User: The target is an antibiotic biosynthesis monooxygenase from Alphaproteobacteria: MVFEIARLTIDPPRAAEFEAAVAQAESLFRADAGCTGFALQRVEEEAGGYQLVVGWTSIAAHNDVFRATQNFQDWRALAGPFFTEPPQVIHTSTVIGTVSIA

The starting nanobody, numbered sequentially like the target, is: QVQLVESGGGLVQAGGSLRLSCAASGRTDSINAMGWFRQAPGKERDIVAAIYSRGGDTYYADSVKGRFTISRDNAKNTVYLQMNSLKPEDTAVYYCNAKVYDSSRGTFYDSWGQGTQVTVSS

Structure prediction before any mutation:
């Protein structure tokens, strides 16, 4: 299990509209075979800063499978217009402690 | 509920072939996608292939592209994994998965089979 950590930047006045778009997109991720959880986090220190956290069974589940799907394209269509710069994406594994998202 | 039963695992020499089957029963009309995952000793469960109910689109992990084929028989609610050109690195327990829509909760959940062992000897 890994987490996709995507740092997203949007224009602050559009925050409510963006959050609604991400809520609409949630099912696109959860419908995917490899998705194990989904969360959008607001960066408290930075207006318009967000962190999308997605659980994946593996990096391949995200990069090889999900990113090839129509659901990924639909996600980009919903959320992409809000991004003021390209998302910055990494994958993490938990080595100490426990992290759970549903 | 959806129940999944895998079959077709076994011992095979490198370069050989196996075909896995996964029969689904129960609320099969609620299945959005089915897939094969594998777990090798000491490793985490990893995706191998997926097939979506709408359109029958198929997707593969890069490590199996060109060697493995996922397919579906809708009349039997059964998904297959044809594994060709097998390598020792493919040795794992293979699990069938279904991503199932729960209309009462408006979200998806996973159903898992019990797994079938595939062992590829060098």
């Amino acid at each position: 299990m890994v987490f996709e950590i995507a740092r997203l930047t949007i224009d602050p006045p559009r925050a409510a509209e963006f959050e609604a778009a991400v809520a609409q997109a949630e099912s696109l991720f959860r419908a995917d075979a490899g998705c194990t959880g989904f969360a959008l986090q607001r960066v408290e220190e930075e207006a318009g800063g967000y962190q999308l956290v997605v659980g994946w069974t593996s990096i391949a589940a995200h990069n090889d499978v999900f990113r090839a799907t129509q659901n990924f394209q639909d996600w980009r269509a919903l959320a992409g217009p809000f991004f003021t710069e390209p998302p910055q994406v990494i994958h993490t594994s938990t080595v100490i402690g426990t992290v759970s998202i549903a | 509920q959806v129940q999944l039963v895998e079959s077709g695992g076994g011992l095979v020499q490198a370069g050989g072939s196996l075909r896995l089957s996964c029969a689904a029963s129960g609320r099969t009309d609620s299945i959005n996608a089915m897939g094969w995952f594998r777990q090798a000793p000491g490793k985490e469960r990893d995706i191998v292939a997926a097939i979506y109910s709408r359109g029958g689109d198929t997707y593969y992990a890069d490590s199996v592209k060109g060697r493995f084929t996922i397919s579906r028989d809708n009349a039997k609610n059964t998904v297959y994994l044809q594994m060709n050109s097998l390598k020792p690195e493919d040795t794992a327990v293979y699990y069938c998965n279904a991503k199932v829509y729960d209309s009462s909760r408006g979200t998806f959940y996973d159903s898992w089979g019990q797994g079938t062992q595939v062992t590829v000897s060098s």

Model: Every structure and effect here comes from computational prediction, not measurement.

User: The first step is N97H/F108Y, in the binder's CDR3. N97 grazes target A33, and F108 rests against target R30 and A31. What would you expect this to do to binding, if anything?

Model: Strengthen it, by prediction, so this becomes the parent sequence. H97 packs against target A33, Y108 keeps the phenylalanine's partners, and binder D46 stops packing against target S58. The histidine ring may fill space better than asparagine, though neither replacement is tested alone.

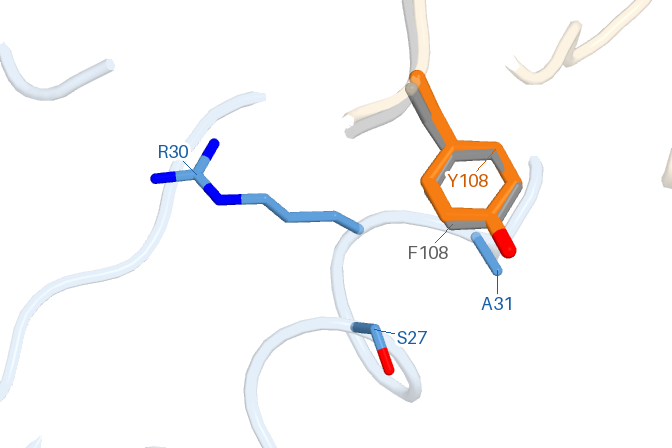
F108Y beside target S27, R30 and A31, with the old side chain gray, the new one orange and target residues blue. Each close-up shows one of several predicted models, with close polar atoms joined by dashes; the discussion ignores those that don't recur across predictions.

User: Binder Y52, in CDR2, hydrogen-bonds to target D32 and the A33 backbone and lies against T69, while binder D110, in CDR3, skims target A33. How does Y52H/D110N look?

Model: Poor: predicted binding deteriorates sharply, and the parent sequence stays. No reliable bound arrangement emerges. The shorter histidine may fail to reach tyrosine's partners, but D110N could contribute.

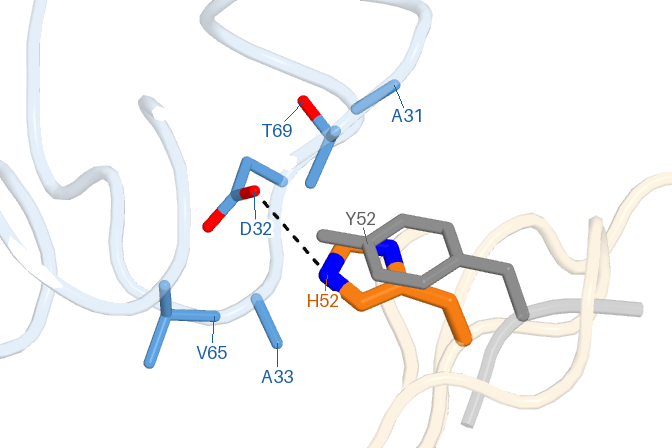
Y52H with target A31, D32, A33, V65 and T69.

User: The binder's own A33, in CDR1, has no stable contact with the target. What's the effect of A33T?

Model: Positive, in the model, and it is carried forward. T33 hydrogen-bonds to the backbone of target A31, and framework residue F37 gains contact with target A33. Threonine's hydroxyl offers a bond that alanine's methyl cannot, which likely explains the gain.

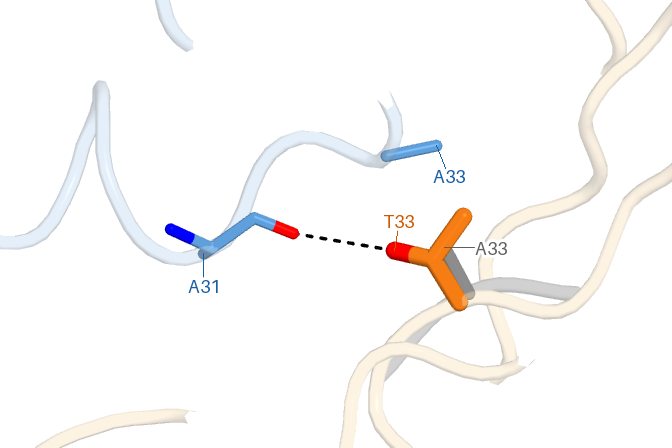
A33T near target A31 and A33.

User: How does binding shift, if at all, when T33W replaces that threonine bonded to target A31?

Model: It is predicted to shift far downward, so T33 stays. The model cannot place this variant with confidence. Tryptophan removes the hydroxyl and is probably too bulky so close to the target's backbone.

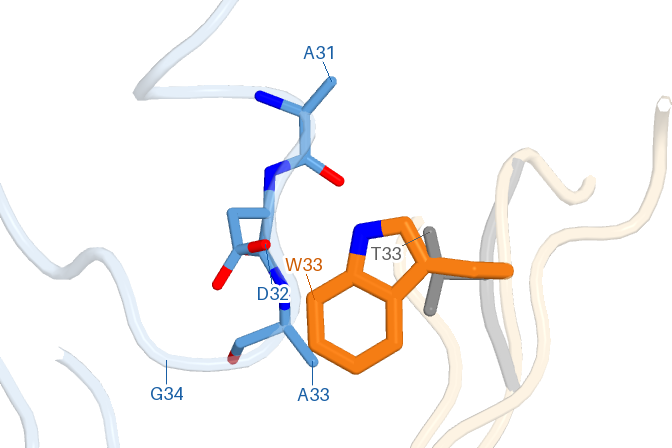
T33W laid onto the parent's pose, by target A31, D32, A33 and G34.

User: T33N/S53L/G55S changes the same threonine, plus the binder's CDR2 residues S53 and G55, which have no lasting target contact. Is the interaction likely to be reinforced?

Model: Yes, it is predicted to be, and this is the new parent sequence. N33 keeps the bond to target A31, L53 and S55 make no consistent contact, and binder F37 loses its packing against target A33. Asparagine's amide suits a backbone partner, but the contacts don't explain the gain or single out a replacement.

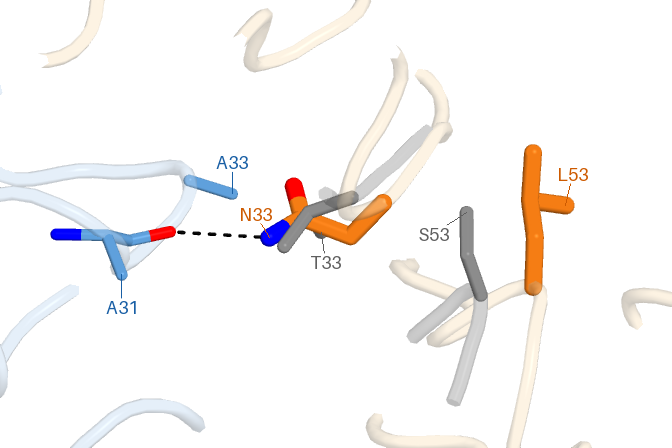
T33N and S53L, with target A31 and A33.

User: Binder N33 now bonds to target A31, and binder A50, in CDR2, brushes target A33. What would you expect from N33T/A50D?

Model: Probably next to nothing, as predicted binding is about the same, and the parent sequence is kept. T33 only grazes target A31 and A33, D50 sits near the like charge of target D32, and binder F37 regains contact with target A33. That packing might offset the lost bond and the repulsion.

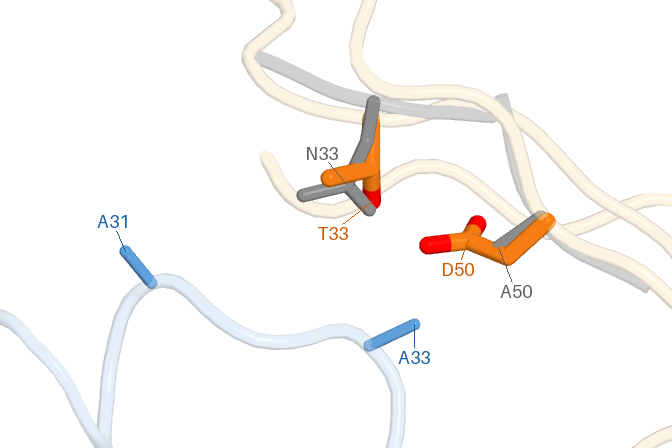
N33T and A50D, with target A31 and A33.

User: Binder N32, in CDR1, grazes target A31, and Y59, in CDR2, covers target V65, A68 and T69. Binder K99, in CDR3, packs against target A31 and A33 and hydrogen-bonds to the backbone of D32 and C35. How does N32W/Y59T/K99F look?

Model: Very poor in the prediction, and it is dropped. No dependable complex appears. Phenylalanine cannot make lysine's hydrogen bonds, threonine covers less surface than tyrosine, and tryptophan adds bulk, so any of them could be responsible.

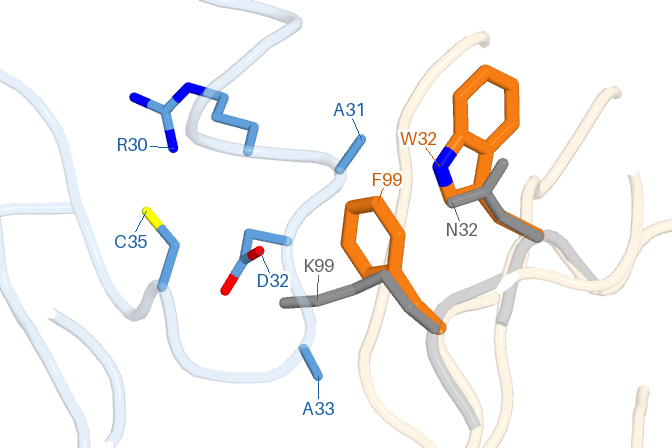
K99F and N32W laid onto the parent's pose, by target R30, A31, D32, A33 and C35.

User: Binder D110 only skims target A33. What's the effect of D110S?

Model: Neutral, as computed, so D110 remains. S110 has no regular target contact, and target A33 gains packing from binder F37 while losing it from K99. The aspartate seems to contribute little directly.

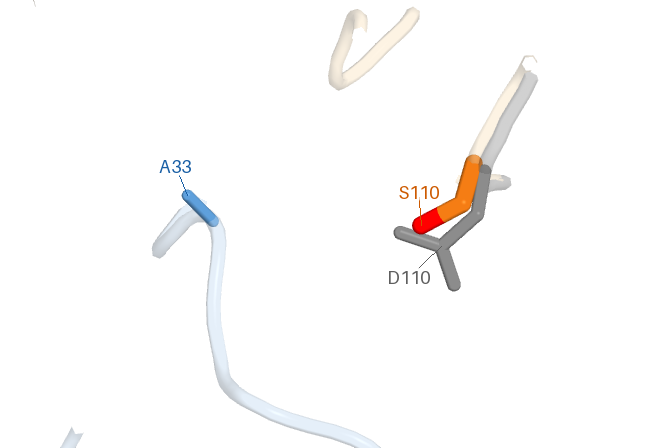
D110S near target A33.

User: Binder Y108 lies against target R30 and A31. Does binding shift with Y108S?

Model: Steeply downward, the model predicts, and Y108 is kept. The variant has no convincing docked position. Serine retains a hydroxyl but lacks the ring, suggesting that the broad aromatic face is what counts against the arginine and alanine.

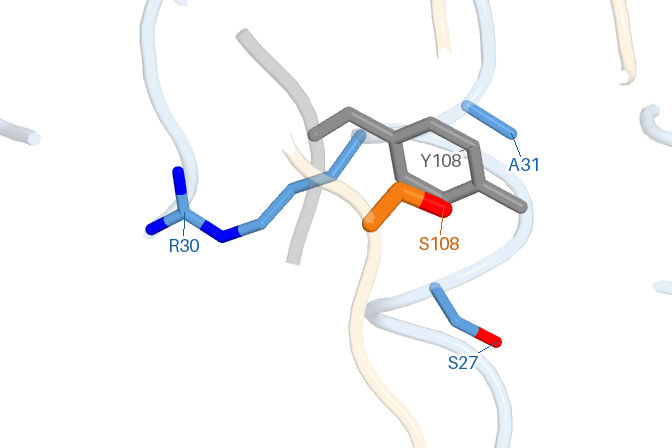
Y108S with target S27, R30 and A31.

User: Binder A50 and D110 each touch target A33 lightly. Is A50D/D110S likely to reinforce the interaction?

Model: No, it is predicted to undermine it badly, and the parent sequence stands. The binding arrangement becomes uncertain. Since D110S alone is neutral, suspicion falls on D50 approaching target D32. Yet A50D is tolerated alongside N33T, so its cost seems to depend on the accompanying replacement.

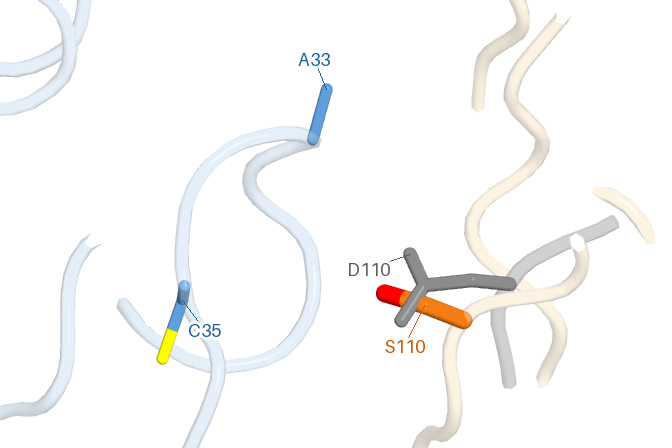
D110S with target A33 and C35.

User: In this parent sequence, Y52 just brushes target A31, D32, T69 and N71. Binder H97 packs against target A33, and Y108 against R30 and A31. What should Y52W/H97L/Y108M do to binding?

Model: Weaken it greatly, by prediction, so none is adopted. The model finds no trustworthy fit. Losing the rings at binder positions 97 and 108 may cost packing, and the larger W52 may crowd the target, but these effects can't be separated.

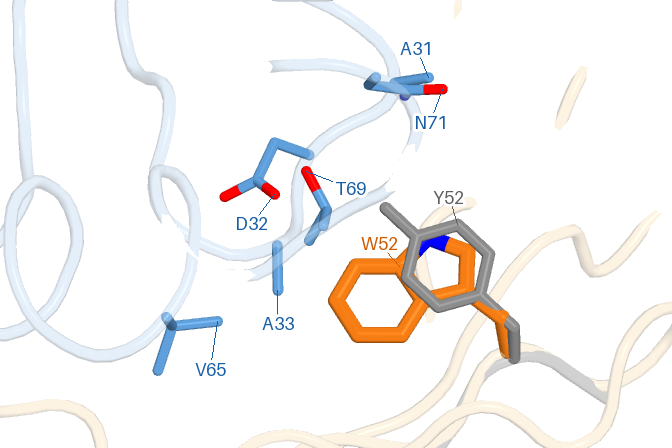
Y52W laid onto the parent's pose, by target A31, D32, A33, V65, T69 and N71.

User: How does H97N/G106R/D110S look? All are in CDR3, where H97 rests on target A33, D110 skims it, and G106 makes no steady contact.

Model: Poor, with a large predicted loss, and it is set aside. No clear bound position results. D110S is harmless alone and the starting design docks with N97, which points tentatively to G106R: the loop may need glycine's flexibility. The combination could also be responsible.

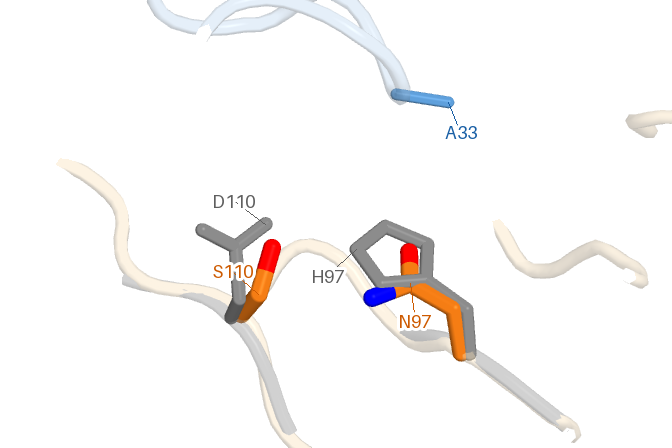
H97N and D110S laid onto the parent's pose, by target A33.

User: Binder Y52 lightly touches the target around D32 and T69, and Y108 leans on target R30 and A31. What's the effect of Y52P/Y108N, briefly?

Model: Strongly negative in the model, leaving the parent sequence unchanged. The complex cannot be placed reliably. Asparagine, like serine, lacks the ring at 108, and proline may also distort CDR2.

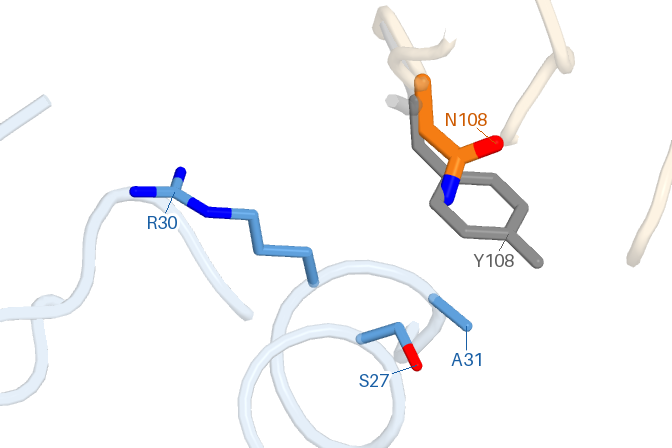
Y108N laid onto the parent's pose, by target S27, R30 and A31.

User: Binder N33 bonds to the backbone of target A31, and K99 to that of D32 and C35 while packing against A31 and A33. How does binding shift with N33V/K99M?

Model: Far downward, as computed, so both original residues stay. There is no credible docking to inspect. Methionine has much of lysine's reach but no amino group, and valine is nonpolar, so lost backbone hydrogen bonds are a plausible cause.

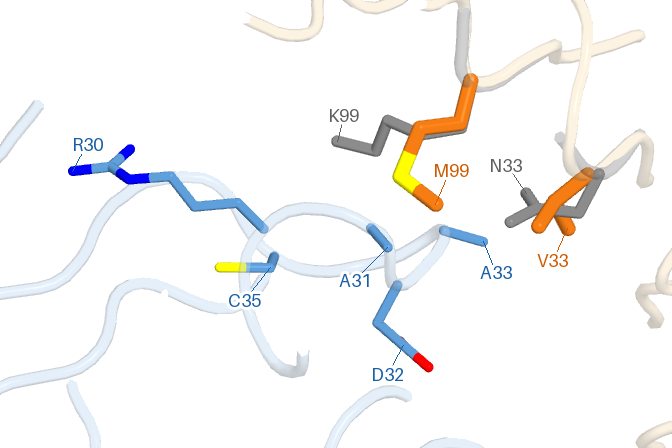
K99M and N33V laid onto the parent's pose, by target R30, A31, D32, A33 and C35.

User: Is the interaction likely to be reinforced by Y108L, at the tyrosine covering target R30 and A31?

Model: No, the prediction has it severely undermined, and tyrosine stays. The variant finds no well-defined position. Hydrophobicity alone appears insufficient: branched leucine lacks the flat face that phenylalanine and tyrosine share.

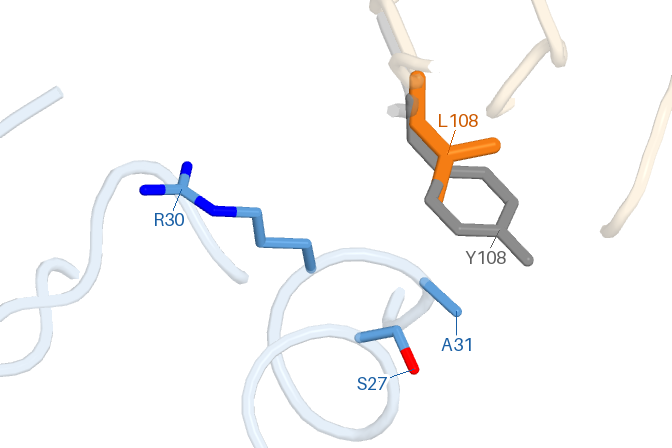
Y108L laid onto the parent's pose, by target S27, R30 and A31.

User: Binder N32 makes only glancing contact with target A31. What would you expect from N32W alone?

Model: Much weaker predicted binding, so N32 is retained. The model gives no assured complex. A light contact apparently doesn't mean spare room, and tryptophan may clash or reshape CDR1. This replacement could by itself account for the earlier result with N32W/Y59T/K99F.

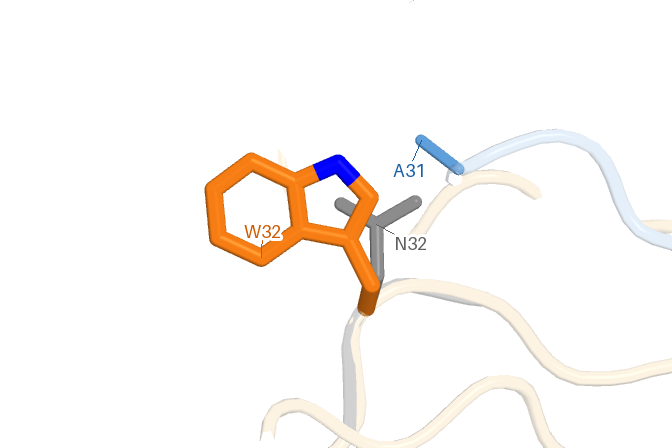
N32W laid onto the parent's pose, by target A31.

User: How does Y108G/D110Y look, given that binder Y108 packs against target R30 and A31 and D110 grazes target A33?

Model: Poor; modelled binding falls sharply, and the pair is discarded. No reliable arrangement forms. Glycine removes the side chain at 108 entirely, and a tyrosine two positions along seemingly cannot stand in for it, and may add crowding.

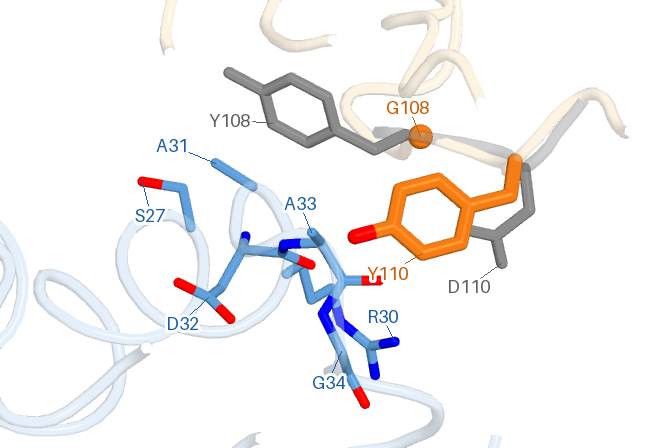
D110Y and Y108G laid onto the parent's pose, by target R30, A31, D32 and A33.

User: Binder N33 bonds to target A31, Y59 lies across target V65, A68 and T69, and Y108 meets target R30 and A31. What's the effect of N33I/Y59R/Y108P?

Model: Negative, heavily so by prediction, and the parent sequence holds. Docking is again uncertain. Isoleucine cannot make the side-chain hydrogen bond, arginine brings charge to a largely nonpolar patch, and proline removes the aromatic face at 108, which may be enough alone.

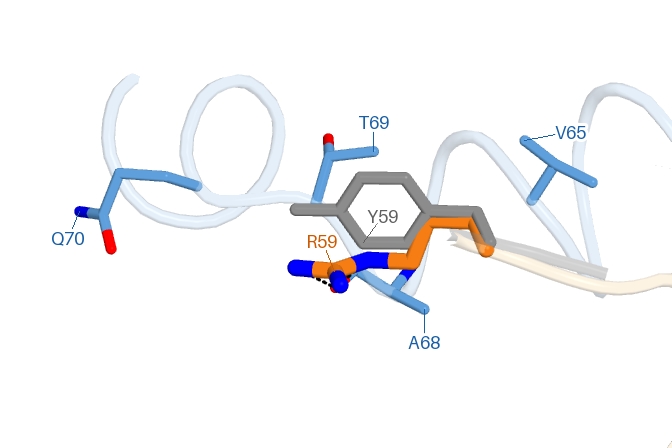
Y59R with target V65, A68, T69 and Q70.

User: Which design is best overall, and what does this target want?

Model: The best carries A33N/S53L/G55S/N97H/F108Y, with a confidently modelled interface and far better predicted binding than the start: QVQLVESGGGLVQAGGSLRLSCAASGRTDSINNMGWFRQAPGKERDIVAAIYLRSGDTYYADSVKGRFTISRDNAKNTVYLQMNSLKPEDTAVYYCHAKVYDSSRGTYYDSWGQGTQVTVSS

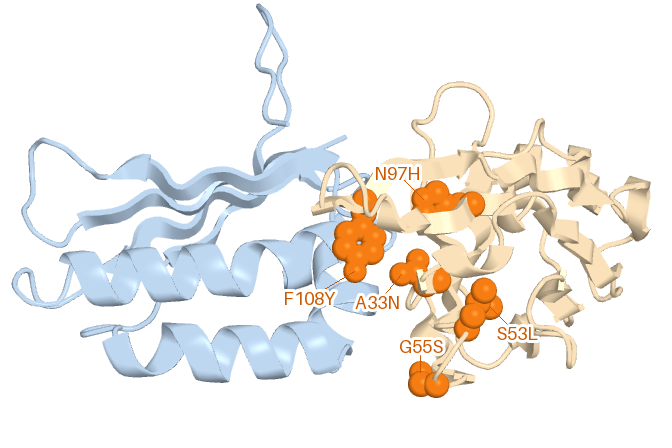
The whole final complex, with the target pale blue, the binder pale orange and side chains that differ from the start as orange spheres.

The predictions favor a close fit around target residues 30 to 35. Binder position 108 wants an aromatic ring against target R30 and A31, and position 33 a small polar side chain, asparagine or threonine, that can bond to the A31 backbone. They also favor keeping H97 against target A33 and K99 bonded to the backbone of target D32 and C35, though neither position is tested alone.

The rest of the modelled interface rests on binder Y59 over target V65, A68 and T69, and on framework residues that are never varied. Nonpolar I47 packs against target A60, A61 and V65, and F37 against T57, while E44, D46 and the backbone of D62 hydrogen-bond to target M1, S58 and D64, respectively.

The predictions argue against tryptophan at binder positions 32 and 33 and against nonaromatic residues at 108. More tentatively, they discourage replacing binder Y52 or G106, or putting a negative charge at binder position 50, near target D32.